Engineer: The target is an archaeal oligopeptide/dipeptide ABC transporter C-terminal domain-containing protein: MNMLKCVEAGCDYEETLPGHCGRPMHIEGNALWCHMGPSCKMGNPEKPPTRAIPEHHGKPMEIA

The starting antibody Fv, with heavy (HC) and light (LC) chains each numbered sequentially, is: VH: QVQLVQSGAEVKKPGASVKVSCKAFGYTFTEYFIHWVRQAPGQGLEWVGWIFPKLGISRYAQKFQGRVTMTRDTSISTAYMELSRLRSDDTAVYYCARTEDGFPYSAFAYWGQGTMVTVSS VL: DIQMTQSPSSVSASVGDRVTIACQASQSVYNDVNWYQQRPGKAPQLLIYKASTLQSGVPSRFSGSGSGTDFTLTINSLQPEDFATYYCQQVFFPPRTFGGGTKLEIK

Backbone model:
């Protein structure tokens, strides 16, 4: 199971990677990306279908 | 036709730096990610990082963080990878590769010819 | 990091043979596996992406299958130009990781 975890020392919070188009999104750089890439029909035509990485304790989480 | 042409072989001493270039032809340079992959002699492939030329943003594999810098010059459609504080285990062929589409995790559809970097005392 | 364990490390075969190469991911990568061919002294070339989709220009004797953790590359009716090293690669999570390679040699 692909999980995001809080990066704050001593914090145990985790959550599942957000999904898009039926699968977990790719984490790349400082964003989440739809696995469909250019074929994603629900994306913004001018921008790739991306979302911000969820935060905990004010910081972007990382893969557990 | 898409083509990536890399700079020539380099021989360096430990502690030096090397900068490899990758000139792109046959497509809009700014719209696609360029990945760097290396291969030590007789060994497999190892991902180094990527650069997105439109924005100049890059990401590196953790083992290279702090020693590698990826840049580009959009006016000549060229990407660069610089590796510093070289050591003998950095001896490898360094490849640039372009993704099939504008996404960083897409397959590496086009590859440069490779640049041999030899680090020896 | 997601490990990609490739087997066998080498295989000897004859022209006309069918060869199957396996790749196993240390966790599910869904279908985000690519296969590359590398001839001696040359850069890798993309054969298959998304586990089973042939790249344009790749002969139909190549095929890929699998999802989750277990993937295979199959080459039917080997040709002389197919004697090369083959690598799988996962692109589900960074860093991208390659299998250790399978060298296909003439028997």
């Amino acid at each position: 199971m692909n999980m995001l975890k809080c990066v704050e020392a001593g914090c145990d919070y985790e959550e599942t990677l957000p999904g898009h188009c039926g699968r977990p999104m790719h984490i790349e750089g400082n964003a989440l990306w739809c696995h469909m890439g250019p074929s994603c029909k629900m994306g913004n035509p001018e921008k790739p279908p991306t979302r911000a990485i969820p935060e905990h304790h004010g910081k972007p989480m990382e893969i557990a | 036709q898409v083509q990536l042409v890399q700079s020539g072989a380099e021989v360096k001493k430990p502690g030096a730096s090397v900068k490899v270039s990758c000139k792109a032809f046959g497509y809009t340079f700014t719209e696609y990610f360029i990945h760097w992959v290396r291969q030590a002699p007789g060994q497999g492939l190892e991902w180094v990082g990527w650069i997105f030329p439109k924005l100049g943003i890059s990401r590196y594999a953790q083992k290279f963080q702090g020693r590698v810098t990826m840049t580009r010059d959009t006016s000549i459609s060229t990407a660069y990878m610089e590796l510093s504080r070289l050591r003998s285990d950095d001896t490898a062929v360094y490849y640039c590769a372009r993704t099939e589409d504008g996404f960083p995790y897409s397959a590496f559809a086009y590859w440069g010819q490779g640049t041999m970097v030899t680090v020896s005392s | 990091d997601i490990q990609m364990t490739q087997s066998p490390s080498s295989v000897s075969a004859s022209v006309g043979d069918r060869v199957t190469i396996a790749c196993q991911a240390s966790q599910s990568v869904y279908n985000d596996v690519n296969w590359y061919q590398q001839r001696p002294g040359k850069a890798p070339q993309l054969l298959i992406y998304k586990a089973s989709t042939l790249q344009s220009g790749v002969p139909s004797r190549f095929s890929g299958s699998g999802s989750g953790t277990d993937f295979t590359l199959t080459i039917n009716s080997l040709q002389p130009e197919d004697f090369a090293t083959y690598y799988c690669q996962q692109v589900f999570f960074p860093p991208r990781t390659f299998g250790g390679g399978t060298k296909l040699e003439i028997k």

Analyst: All structures and binding effects here are predicted, not measured.

Engineer: The first round combines LC p.Tyr30Gly, p.Asp32Thr, p.Phe93Arg and p.Arg96Ser. Tyr30 rests on target Arg23 and Pro24, and Phe93 on target Asn2, Leu17, Ile27 and Ile63. Asp32 and Arg96 form salt bridges with target Arg23 and Glu28, respectively. Does this variant outperform our starting template?

Analyst: No, it is predicted to underperform. No reliable pose emerges, but removing two salt bridges and two aromatic contacts is a plausible cause.

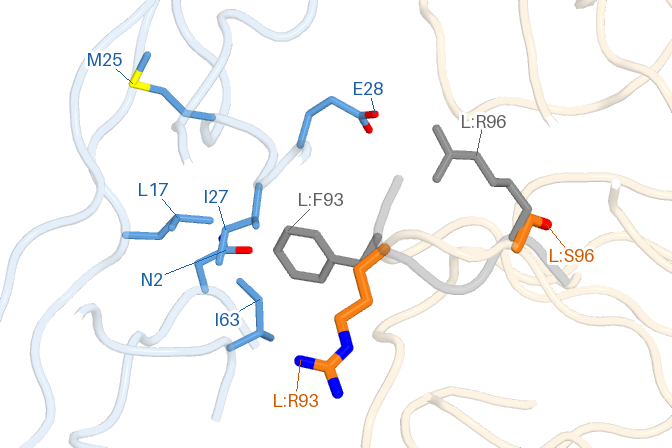
LC p.Phe93Arg and p.Arg96Ser, old side chains gray and new ones orange, with target Leu17, Ile27, Glu28 and Ile63 in blue. Only one of the repeated predictions is pictured each time, with dashes for its possible hydrogen bonds; the text follows the consensus of the predictions, so the two can differ.

Engineer: Would LC p.Asn31Trp with p.Phe93Asn be preferred? Asn31 hydrogen-bonds to target Arg23, and Phe93 covers that largely hydrophobic patch.

Analyst: No, the template is expected to bind better. The variant's placement is uncertain, though polar asparagine probably suits the patch poorly, and tryptophan may forfeit the hydrogen bond.

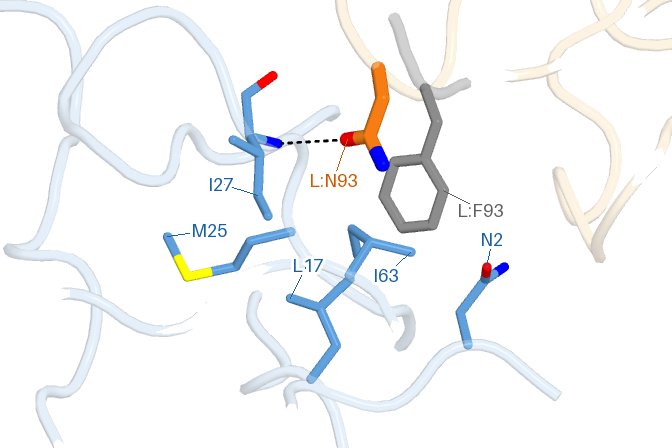
LC p.Phe93Asn with target Asn2, Leu17, Ile27 and Ile63.

Engineer: LC p.Tyr30Trp enlarges the CDR-L1 ring lying against target Arg23 and Pro24. Gain, loss or no change?

Analyst: A predicted gain, and this becomes the template. Tryptophan keeps both partners, and its broader face probably covers them better. Elsewhere, LC Ser28 gains a backbone hydrogen bond to target Asn2, and LC Phe92 reaches target Leu17.

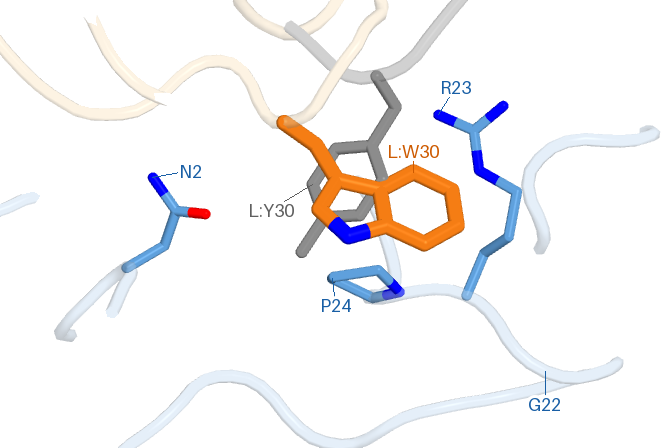
LC p.Tyr30Trp with target Arg23 and Pro24.

Engineer: Next come HC p.Phe52Thr and p.Tyr105Asn with LC p.Phe92Leu and p.Phe93Met. In this template, Phe52 touches target Pro38, while Tyr105 meets target His26 and His35 and hydrogen-bonds to Glu28. Phe92 contacts target Asn2, Leu17, Pro24 and His26, and Phe93 target Ile63. Does the set enhance binding?

Analyst: No, predicted binding drops sharply, with no dependable pose. Losing four aromatic rings probably strips away much of the packing, but no single mutation can be blamed.

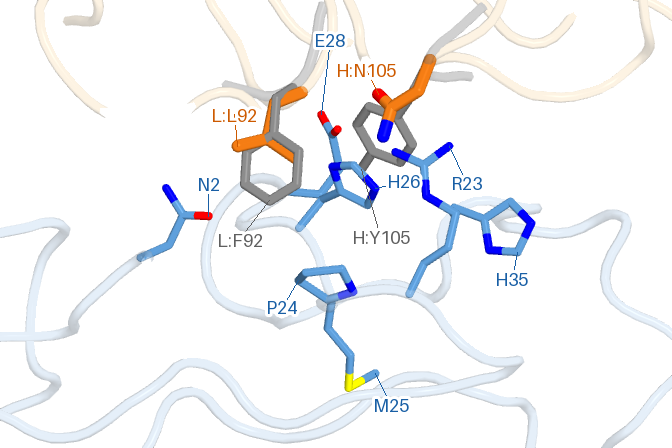
LC p.Phe92Leu and HC p.Tyr105Asn, overlaid on the template's pose, with target Pro24, His26, Glu28 and His35.

Engineer: Should I prioritize HC p.Tyr105Phe? It removes the CDR-H3 hydroxyl, and with it the hydrogen bond to target Glu28.

Analyst: There is no particular reason to, as computed binding is about unchanged. Phenylalanine sits against target His26, Glu28 and Trp33, suggesting that the ring matters more than the hydroxyl. The template keeps tyrosine.

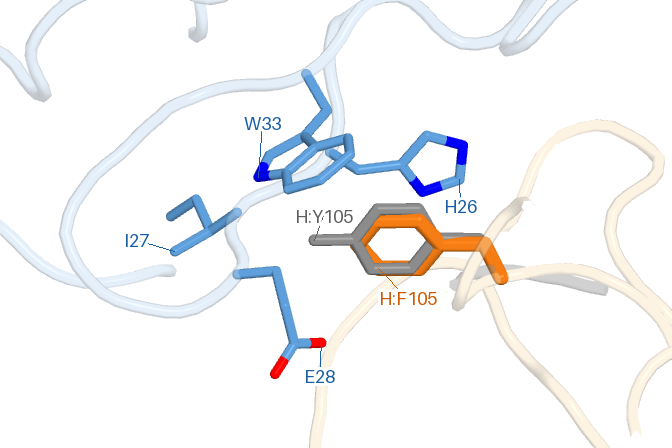
HC p.Tyr105Phe, with the template overlaid on the new pose, beside target His26, Glu28 and Trp33.

Engineer: Is HC p.Pro104Gln with p.Tyr105Ala an upgrade? Pro104 lies against target Trp33, Met36 and Gly37, and Tyr105 against target His26 and His35.

Analyst: No, a large predicted downgrade. The complex cannot be modelled with confidence. Alanine presumably leaves a gap where the ring sits, and replacing proline may loosen the loop.

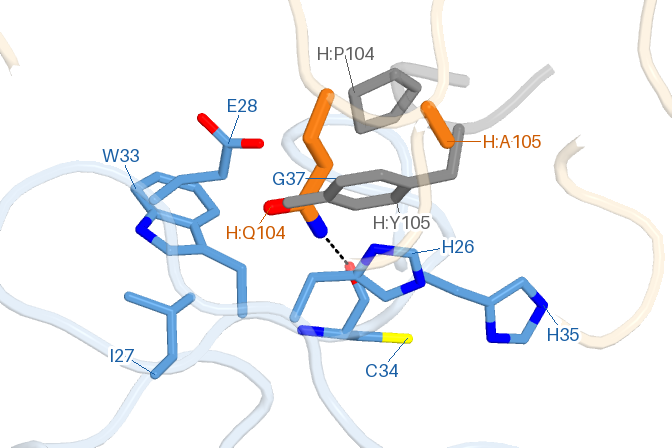
HC p.Pro104Gln and p.Tyr105Ala with target His26, Glu28, Trp33 and His35.

Engineer: HC Leu55 touches target Pro38, and LC Trp30 covers target Arg23 and Pro24. Is it correct that HC p.Leu55Asp with LC p.Trp30Phe outperforms the template?

Analyst: No, predicted performance is on par, so the template stays. Asp55 finds no lasting partner, while Phe30 keeps both contacts. The leucine contact appears dispensable, although new contacts elsewhere may compensate.

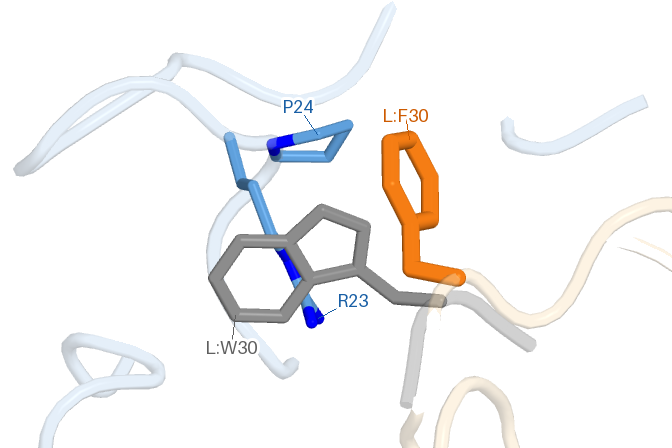
LC p.Trp30Phe, with the template overlaid on the new pose, beside target Arg23 and Pro24.

Engineer: Would HC p.Tyr105His with LC p.Phe93Leu be preferred? Tyr105 engages target His26, Glu28 and His35, and Phe93 touches target Ile63.

Analyst: No, neither design is predicted to bind better, and the template stands. His105 meets target His26 and hydrogen-bonds to the Cys34 backbone, while Leu93 retains target Ile63. A smaller ring seems adequate at the first site, and an aliphatic group at the second.

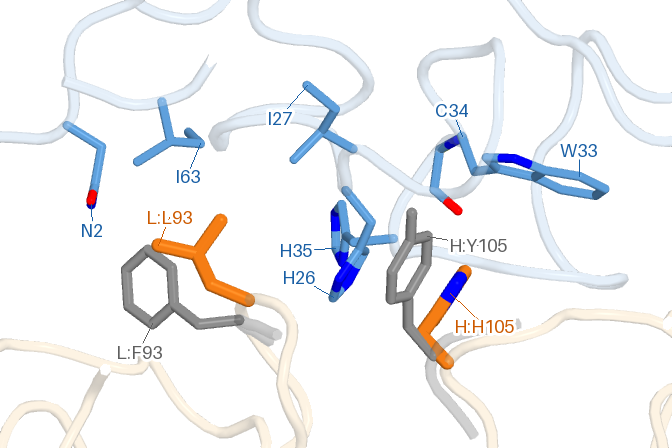
HC p.Tyr105His and LC p.Phe93Leu, with the template overlaid on the new pose, beside target His26, Cys34 and Ile63.

Engineer: Now take HC p.Thr99Gln, p.Gly102Trp and p.Tyr105Phe with LC p.Trp30Tyr. Thr99 has no stable target contact, and the Gly102 backbone hydrogen-bonds to target Ser39. Tyr105 and Trp30 still rest on target His26 and Arg23, respectively. Gain, loss or no change?

Analyst: A large computed loss, without a trustworthy pose. Phe105 alone is neutral, whereas Tyr30 undoes an earlier gain. Bulk at HC 99 or 102 may also distort CDR-H3.

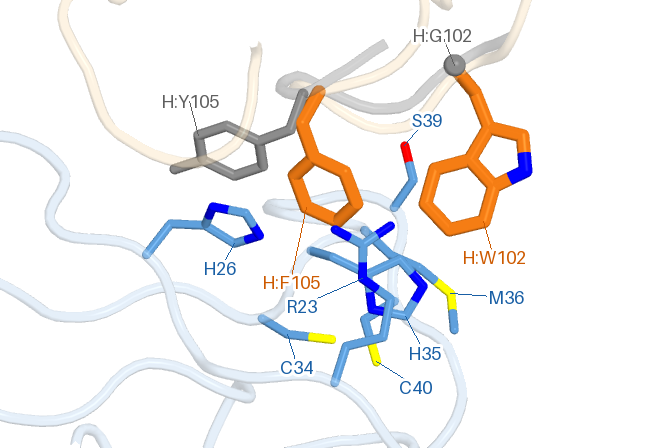
HC p.Tyr105Phe and p.Gly102Trp, overlaid on the template's pose, with target His26, His35 and Ser39.

Engineer: Do HC p.Phe33Tyr and p.Tyr105Phe with LC p.Phe93Ile and p.Pro94Thr enhance binding? Phe33 contacts target Trp33 and Pro38, and Tyr105 target His26, Glu28 and His35. In CDR-L3, Phe93 meets target Ile63, and Pro94 only grazes target Ile27.

Analyst: Yes, predicted binding improves greatly, and all four enter the template. Thr94 makes a backbone-to-backbone hydrogen bond with target Ile27 and also bonds to Glu28. Ile93 contacts target Ile27 and Ile63, Phe105 fits among target His26, Glu28, Trp33 and His35, and Tyr33 makes only faint contact. Threonine offers a backbone NH and a hydroxyl that proline lacks, an attractive explanation that this round does not isolate.

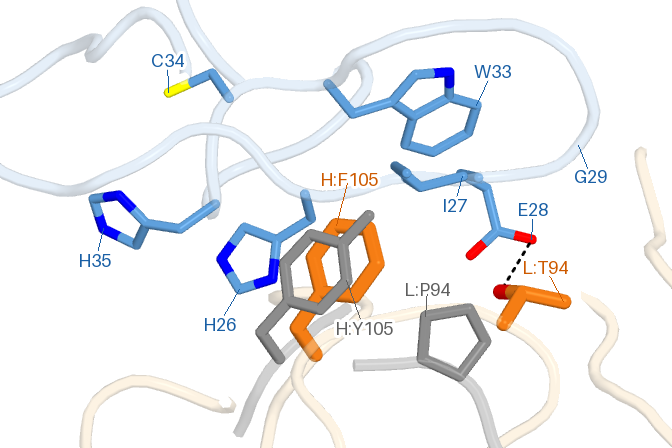
HC p.Tyr105Phe and LC p.Pro94Thr with target His26, Ile27, Glu28 and Trp33.

Engineer: Should I prioritize HC p.Arg59Ile? This CDR-H2 arginine leans on target Glu28.

Analyst: Yes, modelled binding rises, and the template takes it. Isoleucine keeps that contact, and LC Thr94 gains a hydrogen bond to the target Gly29 backbone. The arginine forms no salt bridge, so a compact side chain may provide the packing at a lower cost in lost flexibility.

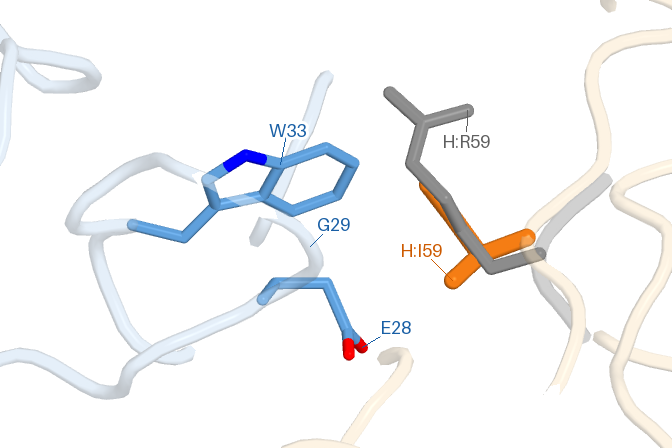
HC p.Arg59Ile with target Glu28, Gly29 and Trp33.

Engineer: Is HC p.Phe103Ile an upgrade? This CDR-H3 ring lies against target His35 and Met36.

Analyst: No, a predicted downgrade. Isoleucine retains only target His35, and neighbouring HC Pro104 also loses target Met36. A shorter, branched side chain probably cannot span the surface that the ring covers.

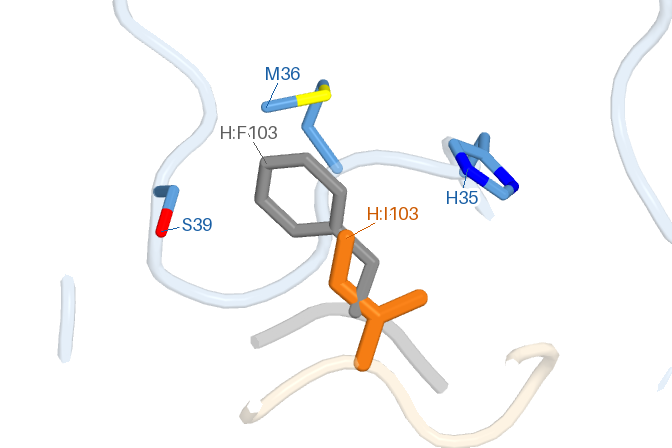
HC p.Phe103Ile with target His35, Met36 and Ser39.

Engineer: HC Ile57 just brushes target Pro38, and LC Trp30 covers target Arg23 and Pro24. Does HC p.Ile57Met with LC p.Trp30Phe outperform the template?

Analyst: No, they are on par in the predictions, and neither mutation is kept. Met57 reaches target Trp33, and Phe30 preserves both partners, again suggesting that phenylalanine can serve there.

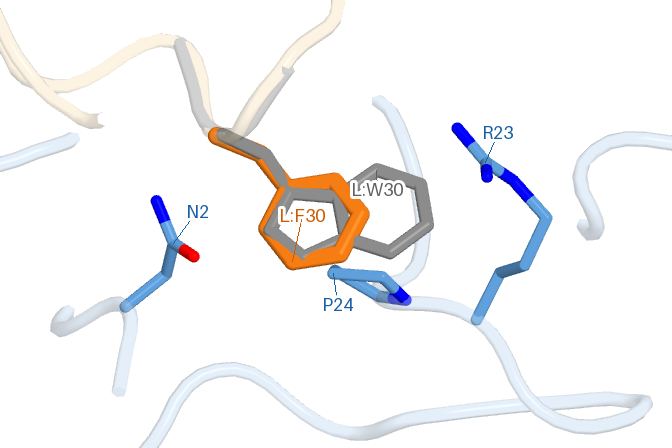
LC p.Trp30Phe with target Asn2, Arg23 and Pro24.

Engineer: Would LC p.Val91Ile with p.Arg96Ser be preferred? Val91 skims target His26, and Arg96 forms the salt bridge with target Glu28.

Analyst: No, the template is predicted to bind far better. Ile91 still hardly reaches target His26, Ser96 has no stable partner, and HC Trp50 loses its packing against target Glu28. The missing salt bridge is the likeliest cause, although the larger Ile91 could contribute.

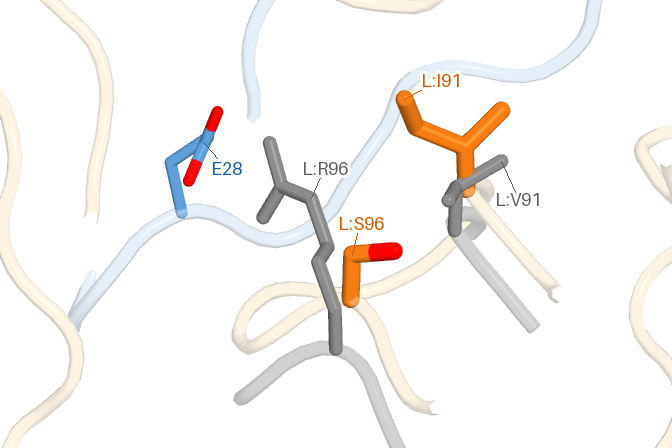
LC p.Val91Ile and p.Arg96Ser with target Glu28.

Engineer: Consider HC p.Phe103Gly and p.Phe108Leu with LC p.Trp30Phe and p.Val91Thr. Phe103 contacts target His35 and Met36, Trp30 target Arg23 and Pro24, and Val91 grazes target His26. Phe108 has no regular target partner. Gain, loss or no change?

Analyst: A predicted loss. Gly103 scarcely reaches target His35, while the other three positions behave much as before. Losing the Phe103 ring is the leading suspect, consistent with the isoleucine result.

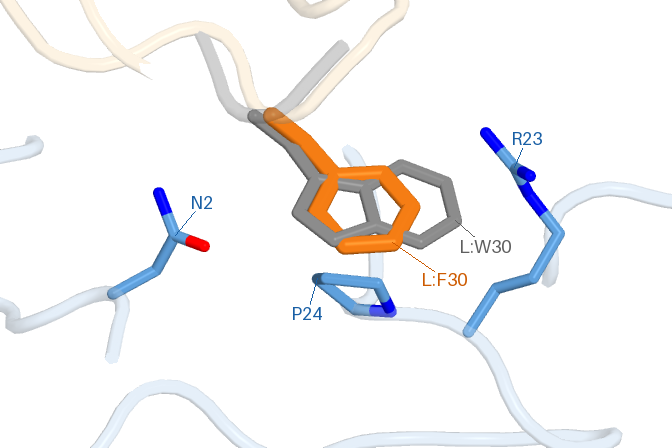
LC p.Trp30Phe beside target Asn2, Arg23 and Pro24.

Engineer: Does HC p.Phe105Asn with LC p.Gln27Phe enhance binding? Phe105 sits among target His26, Glu28, Trp33 and His35, and Gln27 touches target Ile63 and Ala64.

Analyst: No, computed binding falls steeply. Asn105 keeps only target His26, and LC Thr94 loses its hydrogen bond to target Glu28. Phe27 retains its partners and adds target Asn2, so the missing ring at HC 105 is the more probable cause.

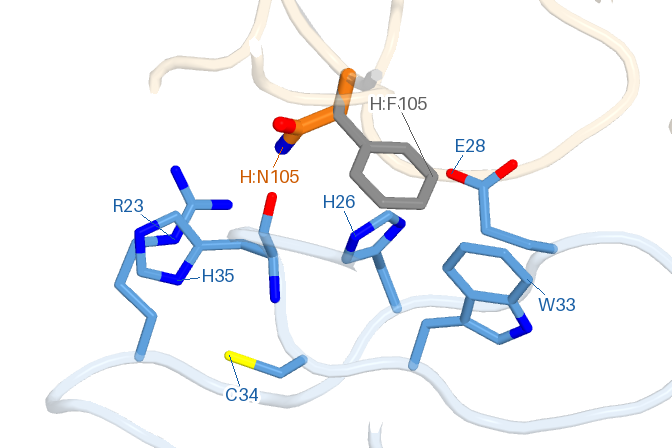
HC p.Phe105Asn with target His26, Glu28, Trp33 and His35.

Engineer: Should I prioritize HC p.Tyr33His with p.Ala107Pro? Tyr33 in CDR-H1 only brushes target Pro38, and Ala107 in CDR-H3 has no persistent target contact.

Analyst: Yes, predicted binding rises, and both join the template. Neither new residue holds the target, so direct contacts do not explain this. HC Phe103 gains target Trp33 and Pro38 while HC Trp50 and Leu55 lose packing. Proline may steady CDR-H3, but that is conjecture.

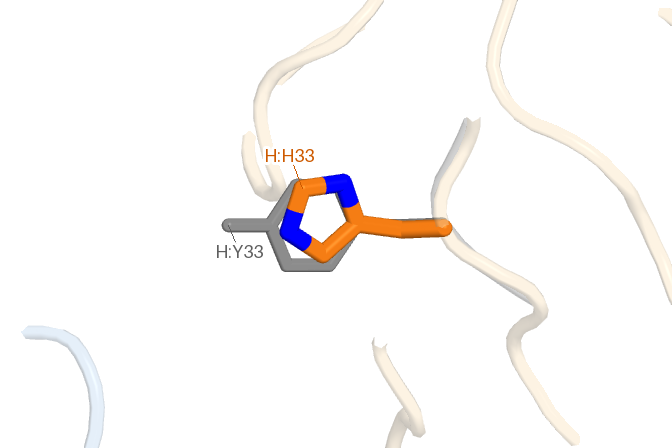
HC p.Tyr33His, with the template overlaid on the new pose and no target residue near enough to draw.

Engineer: Are HC p.Trp50Tyr and p.Gly102Arg with LC p.Phe92Leu and p.Arg96Asn an upgrade? Trp50 hydrogen-bonds to target Glu28, Arg96 pairs with its charge, and Gly102 grazes target Pro38. Phe92 contacts target Asn2, Leu17, Pro24 and His26, with backbone bonds to His26 and Ile27.

Analyst: No, a severe predicted downgrade, with no credible pose. Changing two partners of target Glu28 while removing the Phe92 ring probably weakens the core, though the effects cannot be separated.

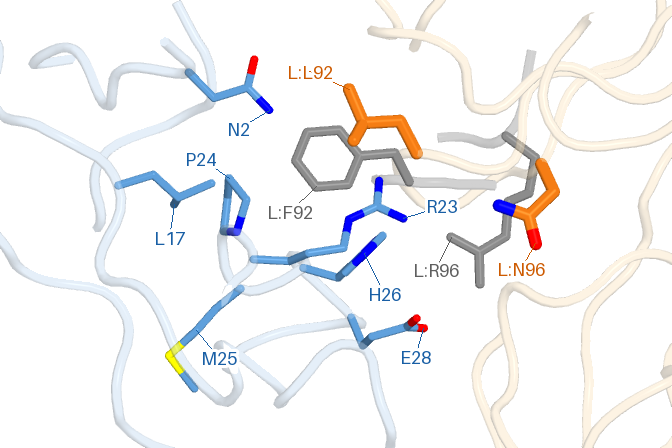
LC p.Phe92Leu and p.Arg96Asn with target Leu17, Pro24, His26 and Glu28.

Engineer: Which design comes out best overall?

Analyst: It carries HC p.Phe33His, p.Arg59Ile, p.Tyr105Phe and p.Ala107Pro with LC p.Tyr30Trp, p.Phe93Ile and p.Pro94Thr. Its interface is confidently modelled, and it is predicted to bind far better than the start: VH: QVQLVQSGAEVKKPGASVKVSCKAFGYTFTEYHIHWVRQAPGQGLEWVGWIFPKLGISIYAQKFQGRVTMTRDTSISTAYMELSRLRSDDTAVYYCARTEDGFPFSPFAYWGQGTMVTVSS VL: DIQMTQSPSSVSASVGDRVTIACQASQSVWNDVNWYQQRPGKAPQLLIYKASTLQSGVPSRFSGSGSGTDFTLTINSLQPEDFATYYCQQVFITPRTFGGGTKLEIK

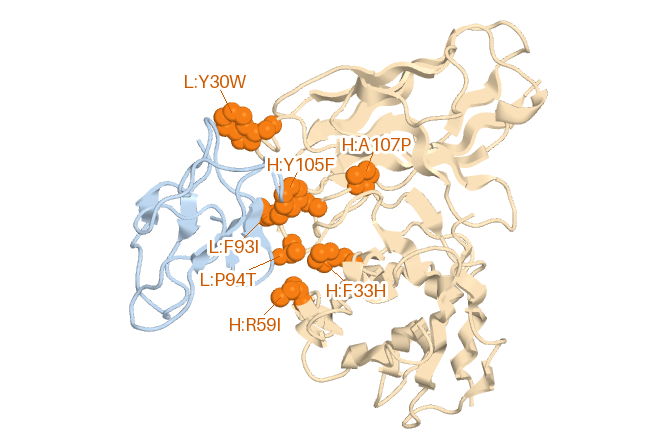
The final complex, with the target pale blue, the binder pale orange and side chains that differ from the start as orange spheres.

Engineer: What does this target want from a binder?

Analyst: The predictions favor aromatic packing around a polar hold on target residues 23 to 29. They favor a ring at HC 105 against target His26 and Trp33, phenylalanine at HC 103, and tryptophan over tyrosine at LC 30, where phenylalanine also appears tolerated. LC 93 suits a hydrophobic side chain facing target Ile27 and Ile63, and HC 59 does better with isoleucine than arginine.

In the best model, LC Arg96 and HC Trp50 hold target Glu28, LC Asp32 pairs with target Arg23, and LC Phe92 and Thr94 bond to the target Ile27 backbone, though these positions are only ever mutated in combinations. The predictions argue against breaking those salt bridges, putting polar residues at LC 93, adding bulk at HC 102, or trading the rings at HC 103, HC 105 and LC 92 for nonaromatic side chains.